# Shaping a Minibinder for a Polyketide Cyclase/Dehydrase

A lone tryptophan stands out at the binding site of our target, a polyketide cyclase/dehydrase from Actinomycetes. It sits on a helix, with strands and loops completing the surface that faces a 79-residue helical minibinder.

Target sequence: MTRLELTVPVDAPAETTWAAVTDWARQGEWMLGTRVRVTAGDGRGVGTELSAFTGLGPIGFTDTMRVTEWDPPYRCAVQHTGRFVRGTAEFRVVPHGERSEFVWSEDIPALLGLAFAPGVRWSLRRFAEFAREYHR

Starting binder: DENERRFQALLRRQRPLVRAILEELLRTRTLDPGDVEEVLQILAVATVQAGIPEGIRMDDDKIREVLRNVRRIYEEVSQ

Co-folded model of the target and the binder:
Amino acid sequence: MTRLELTVPVDAPAETTWAAVTDWARQGEWMLGTRVRVTAGDGRGVGTELSAFTGLGPIGFTDTMRVTEWDPPYRCAVQHTGRFVRGTAEFRVVPHGERSEFVWSEDIPALLGLAFAPGVRWSLRRFAEFAREYHR
Amino acid sequence: DENERRFQALLRRQRPLVRAILEELLRTRTLDPGDVEEVLQILAVATVQAGIPEGIRMDDDKIREVLRNVRRIYEEVSQ
Repeated sequence: MTRLELTVPVDAPAETTWAAVTDWARQGEWMLGTRVRVTAGDGRGVGTELSAFTGLGPIGFTDTMRVTEWDPPYRCAVQHTGRFVRGTAEFRVVPHGERSEFVWSEDIPALLGLAFAPGVRWSLRRFAEFAREYHR
Repeated sequence: DENERRFQALLRRQRPLVRAILEELLRTRTLDPGDVEEVLQILAVATVQAGIPEGIRMDDDKIREVLRNVRRIYEEVSQ
């Protein structure tokens, strides 16, 4: 396992960035091909379970996870509960006045992290745009 | 055409990474027969996503070709 960590600046305050990333139903507007459903709990706290399907035309896979830490507007941690994606992931929002930084991190086998890093980096740039306009 | 050249270059570039992942999963015996298709789908998604920042256009036929390429690599390493 190694830690894949990516950071993007967001031109929105931390509360807006947090609202954007935790709006699970709209995750597909910035994370390519991904649709997220809340499958247990209310979607806003420890014990929330999520199912994320990533589909690109005729291919796709499902990733399931459970929220293990929830500290709005700063931090959410999840445990992957699938067979092959089993590490932990984390979203952090770091406030900088009227702006913020979004930090995504994942404990993942190093080679799998290399395989996904270009796509995730691209998705985070789209997230910055999505979050900037989230309440506008 | 240019898009096809970029697509084939993507497949060539991704091949050693996909191969290394599959070899590791087989060596550690963490890949049972019931899970193979899911892993191939995951690696195909990763490959398609890696092409998007480069502007490579992929219709359904190209995406199916990515999956066939990943499966071919699996067949090579599992012999």

Every structure and binding outcome here comes from computation, not experiment. Each variant is made from the best design so far and compared with it. Substitutions are always in the binder, and they carry forward only where stated.

## 1. A20L/A46G

A20 in binder helix 1 grazes target L111, while A46 in helix 2 rests against target A115 and F116. What happens when the first alanine grows and the second loses its methyl group?

Result: The pair is predicted to be harmless, and the starting design stays. L20 now packs against L111, and G46 scarcely reaches its partners. A gain and a loss may cancel, though neither substitution is tested alone.

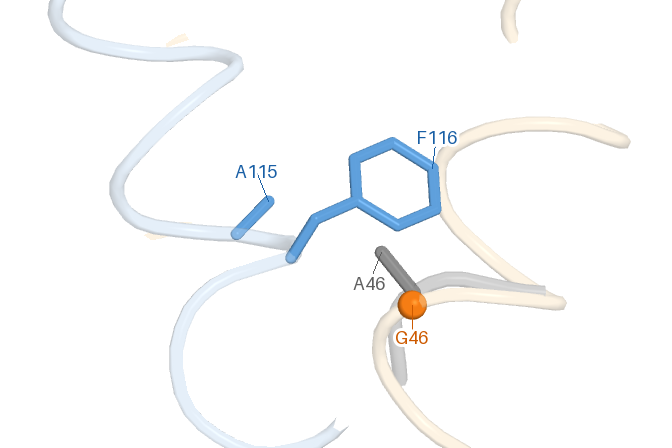
A46G beside target A115 and F116, with the old side chain in gray, the new in orange and target residues in blue. The close-ups each come from a single predicted structure, whose polar contacts are dashed; the discussion ignores those that don't recur across predictions.

## 2. I63K

I63, in binder helix 3, lies against target P58 and I59. How does a lysine fare in its place?

Result: Predicted binding is about the same. K63 keeps P58 and trades I59 for target L56. Lysine's long hydrocarbon stem can probably stand in for some of the isoleucine's packing.

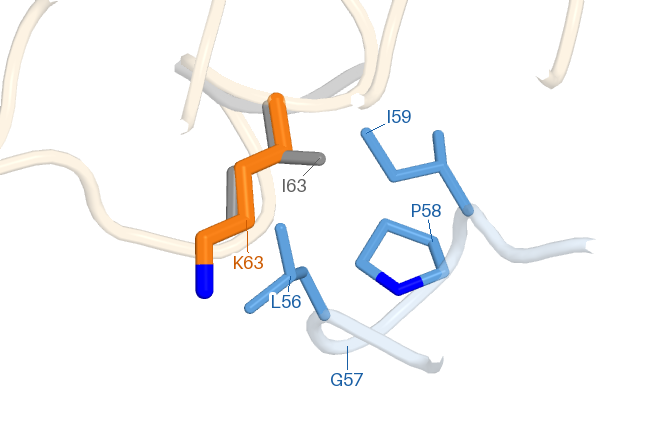
I63K with target L56, G57, P58 and I59.

## 3. V45E

From binder helix 2, V45 meets the target's strand residues L56, I59 and F61. What does glutamate do here?

Result: The substitution is predicted to be harmful. The model cannot place E45 reliably, so its contacts are unknown. A plausible cause is the cost of taking a carboxylate out of water and putting it among nonpolar side chains.

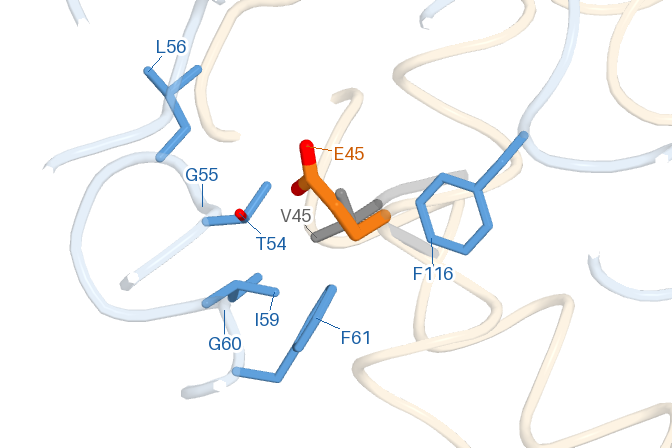
V45E among target L56, I59, G60, F61 and F116.

## 4. P53V

P53 in binder helix 2 leans on the target's tryptophan, W122. Does exchanging proline for valine matter?

Result: Predicted binding is much stronger, and P53V is carried forward. V53 still contacts W122, while binder I52 loses touch with it, so the contacts alone do not explain the gain. Valine restores the backbone NH that proline lacks, which may steady the helix while keeping a nonpolar surface against the indole ring.

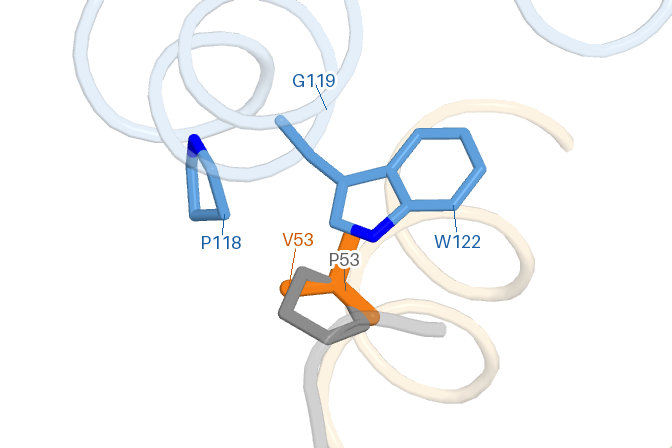
P53V near target P118, G119 and W122.

## 5. I21A/L67D

I21 in binder helix 1 touches target L111 and L112, and L67 in helix 3 touches target I59. What follows if they become alanine and aspartate?

Result: Together they weaken predicted binding. A21 only brushes L111, while D67 remains against I59. Lost packing, a charge beside a hydrocarbon, or both may outweigh a new salt bridge between binder D32 and target R83.

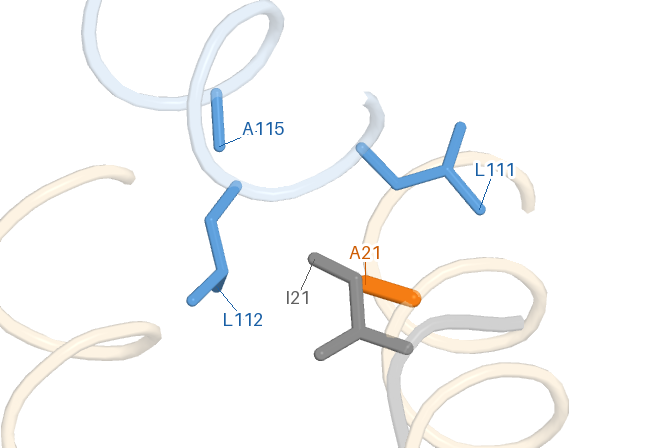
I21A with target L111, L112 and A115.

## 6. I21M/A46I

Binder I21 sits against target L111 and L112, and binder A46 against target A115 and F116. How does this helical patch respond to methionine and isoleucine?

Result: This variant is predicted to be harmful. Both positions keep their partners, and M21 adds A115. However, binder L17 loses target L111 and L114, and binder I42 loses F116. The added bulk may displace its neighbours, though neither substitution can be singled out.

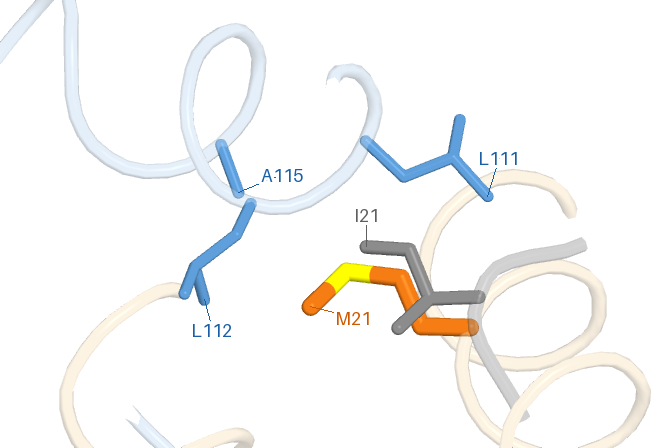
I21M facing target L111, L112 and A115.

## 7. Q41L

Q41 in binder helix 2 lies along target I59 and hydrogen-bonds to the backbone of target G60. What changes with a nonpolar leucine?

Result: Predicted binding is weaker. L41 retains the I59 contact, but its side chain cannot form the hydrogen bond. That bond probably helps position the helix against the target's strand.

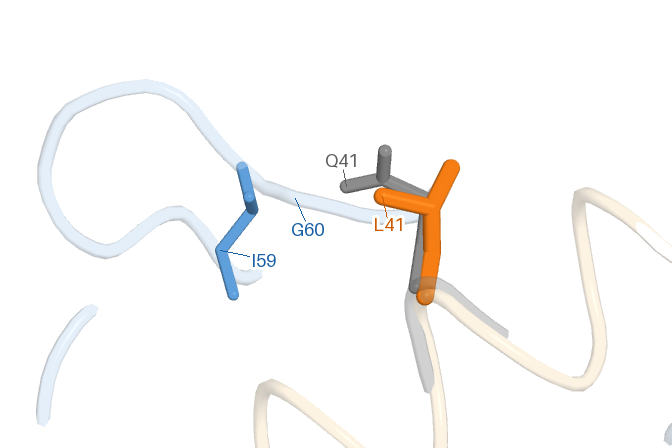
Q41L next to target I59 and G60.

## 8. L67V

Binder L67 reaches from helix 3 to target I59. What is the effect of shortening it to valine?

Result: The change is predicted to be harmless, with no advantage. V67 makes only glancing contact with I59, suggesting that this packing is dispensable, although new contacts from binder R29 and L31 to target F84 could compensate.

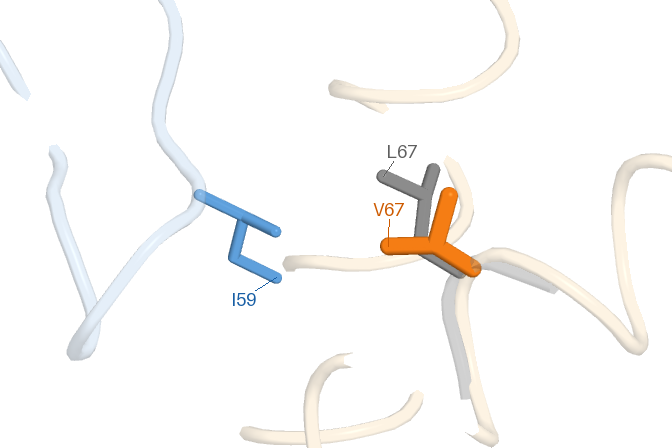
L67V beside target I59.

## 9. A46M/I52M

In binder helix 2, A46 faces target A115 and F116, and I52 meets L32 in a target loop. How do two flexible methionines compare?

Result: Predicted binding is much weaker. Each methionine keeps its predecessor's partners, so the contacts offer no clear explanation. Crowding at position 46 is plausible, but I52M may also contribute.

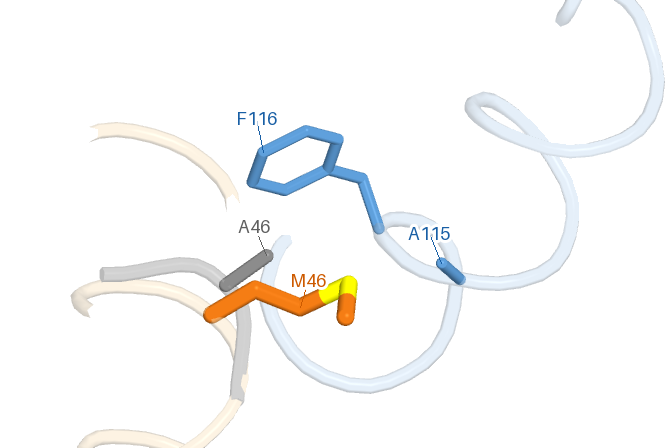
A46M with target A115 and F116.

## 10. A46R

Now binder A46, the neighbour of target A115 and F116, changes alone. What does a long, positively charged arginine do?

Result: It is predicted to be very harmful. R46 contacts only F116, binder L17 loses target L111 and L114, and binder Q41 loses its packing against target I59. Charge may matter, but limited room fits every variant at this position: the one with glycine holds level, whereas all those with larger residues fall behind.

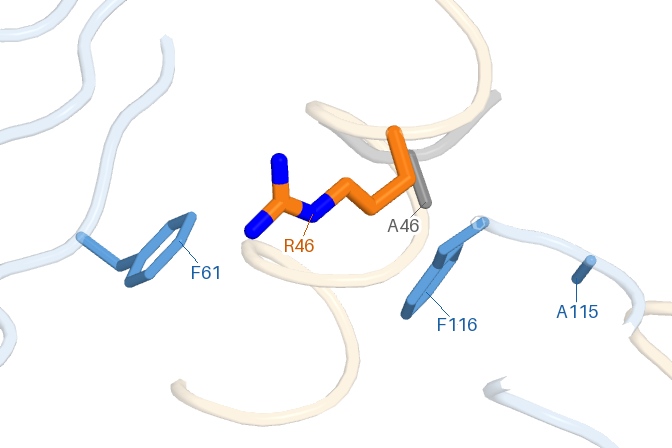
A46R among target F61, A115 and F116.

## 11. L17W

L17 in binder helix 1 nestles among target L111, L114 and A115. How does tryptophan's broad ring compare?

Result: The model predicts weaker binding. W17 retains only A115, and new contacts from helix 2 do not make up the difference. The rigid ring probably follows this surface less closely than leucine does, so a larger residue ends up with fewer partners.

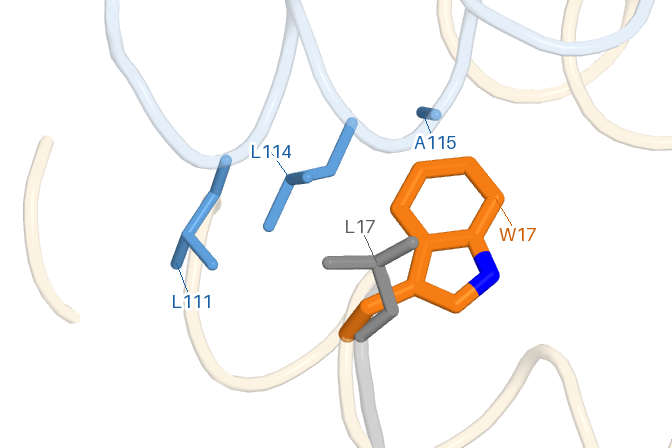
L17W near target L111, L114 and A115.

## 12. V48T

V48 in binder helix 2 touches target L56. What if threonine replaces one of its methyl groups with a hydroxyl?

Result: Predicted binding is essentially unchanged. T48 still meets L56, which binder I52 now touches too. Threonine's similar branched shape likely preserves the fit.

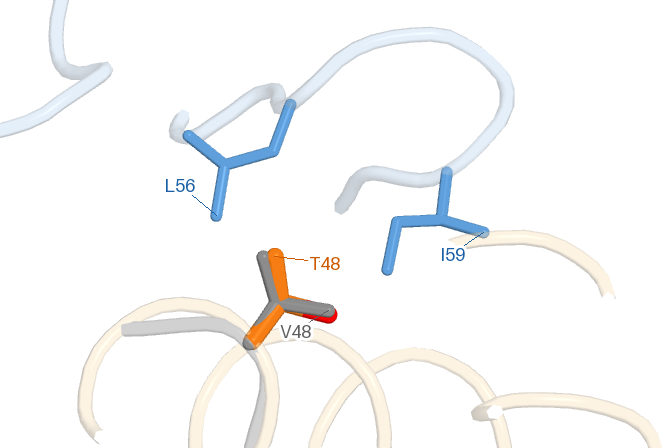
V48T with target L56 and I59.

## 13. Q49V

In the best design so far, Q49 of helix 2 rests on target L32. What does a compact valine do there?

Result: The substitution is predicted to be strongly harmful. V49 still touches L32, and binder L17 loses target L111, which hardly accounts for so large an effect. Glutamine's reach and its capacity for hydrogen bonding may be what valine lacks.

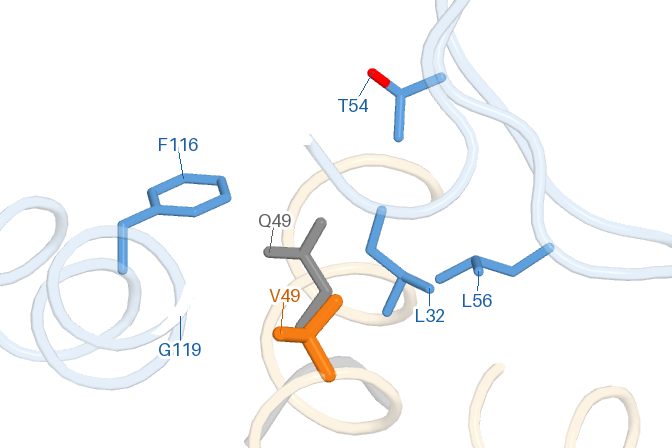
Q49V among target L32, T54, L56, F116 and G119.

## 14. L25I/A50T

L25 in binder helix 1 contacts target F84, whereas A50 in helix 2 has no consistent partner at this stage. What comes of placing isoleucine and threonine there?

Result: The pair is predicted to be helpful, and both join P53V. T50 packs against target P118, while I25 makes no lasting contact in this comparison. Binder R29 and L31 meet F84 as binder I42 leaves it, and R29 hydrogen-bonds to the backbone of target R83. The gain could come from the P118 contact, the loop contacts, or both.

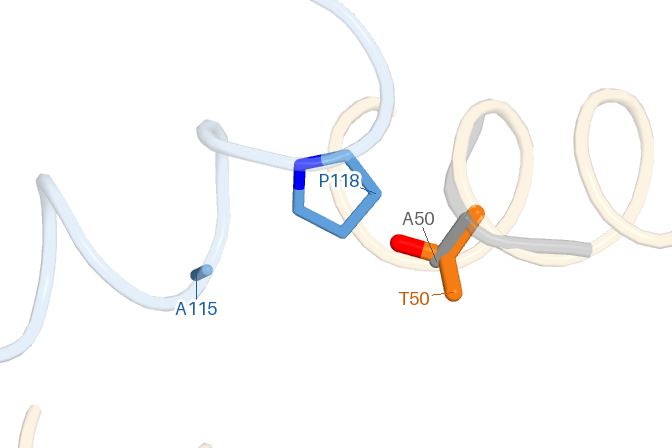
A50T beside target A115 and P118.

## 15. R29E

R29, in a binder loop, touches target F84 and hydrogen-bonds to the backbone of target R83. What happens when its charge is reversed?

Result: Predicted binding is stronger, and R29E is carried forward. E29 forms a salt bridge with R83, and the backbone of binder T30 gains a hydrogen bond to the same arginine. Replacing a like charge with an opposite one probably explains the benefit.

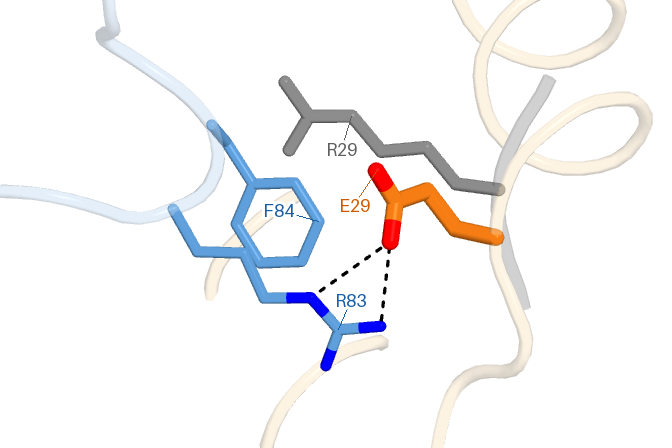
R29E with target R83 and F84.

## 16. I21T

Binder I21 now contacts only L111 on the target. How does a smaller, more polar threonine fare?

Result: It is predicted to be harmless, and isoleucine stays. T21 touches both L111 and target L112. Threonine branches at the same carbon as isoleucine, which may be enough to maintain the packing.

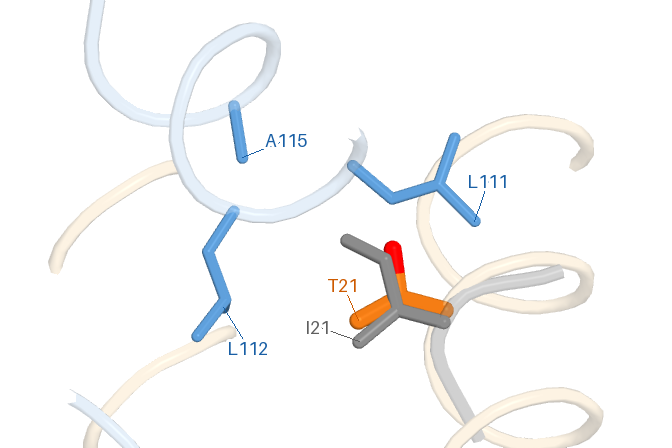
I21T near target L111, L112 and A115.

## 17. E29Q

Binder E29 pairs with the positive charge of target R83. What if it becomes glutamine, similar in shape but neutral?

Result: Predicted binding holds level, so glutamate stays. Q29 hydrogen-bonds to R83 and rests against target F84. The salt bridge thus seems replaceable, and the gain from R29E may owe much to removing a positive charge near R83.

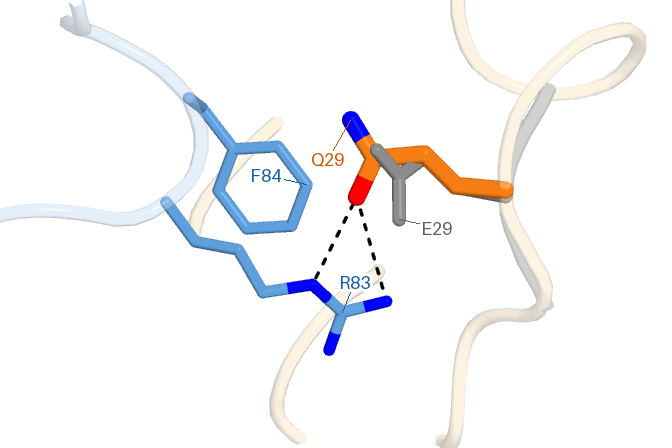
E29Q beside target R83 and F84.

## 18. I42E/V53A

In binder helix 2, I42 contacts target F61 and F116, and V53 contacts target P118 and W122. What do glutamate and alanine do in their places?

Result: Predicted binding is far weaker. E42 gains a salt bridge with target R86 but remains against both aromatic rings, while A53 keeps only W122. Binder E29 and T30 also lose their bonds to target R83. Burying a charge, trimming the valine and loosening the loop could each contribute.

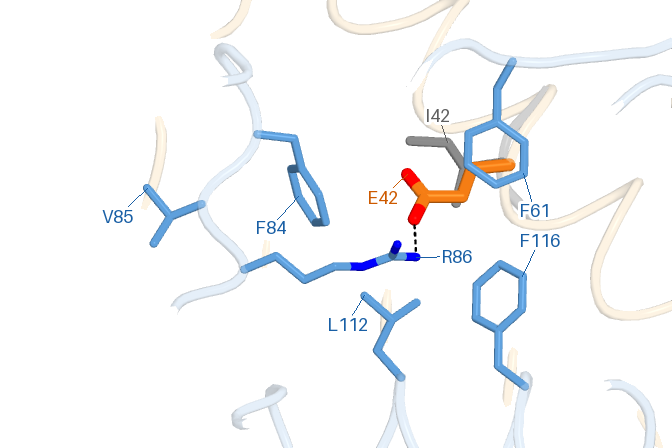
I42E among target F61, F84, R86 and F116.

## The final design

The best design overall comes from variant 15 and carries L25I/R29E/A50T/P53V. Its predicted binding is much stronger than that of the starting design, and its interface is modelled with confidence.

Final sequence: DENERRFQALLRRQRPLVRAILEEILRTETLDPGDVEEVLQILAVATVQTGIVEGIRMDDDKIREVLRNVRRIYEEVSQ

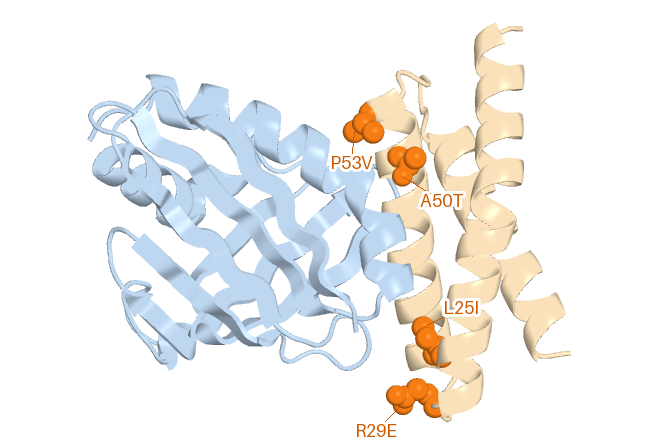
The whole final complex, with the target in pale blue, the binder in pale orange and side chains that differ from the start as orange spheres.

## What this target wants from a binder

The predictions favor a largely nonpolar face on binder helix 2. I42 and V45 cover target F61 and nearby hydrophobic residues, and variants with glutamate at either position fare worse. Valine at binder position 53, against target P118 and W122, gives the largest predicted gain. Position 46, facing target A115 and F116, is best kept small, and leucine is preferred to tryptophan at position 17.

Around this core, the predictions favor particular polar residues. Binder Q41 and Q49 hydrogen-bond to the backbones of target G60 and L32 in the final model, and the nonpolar replacement tried at each weakens predicted binding. Near target R83, binder position 29 does better with glutamate or glutamine than with arginine. Binder I25 and T50, which touch target F84 and P118 in the final model, are supported only as a pair.

There is some latitude elsewhere, with I21T, V48T, I63K and L67V each predicted to be harmless. The things to avoid, by these predictions, are charge in the hydrophobic core, bulk where the helices lie close, loss of the two glutamines and a positive charge facing target R83.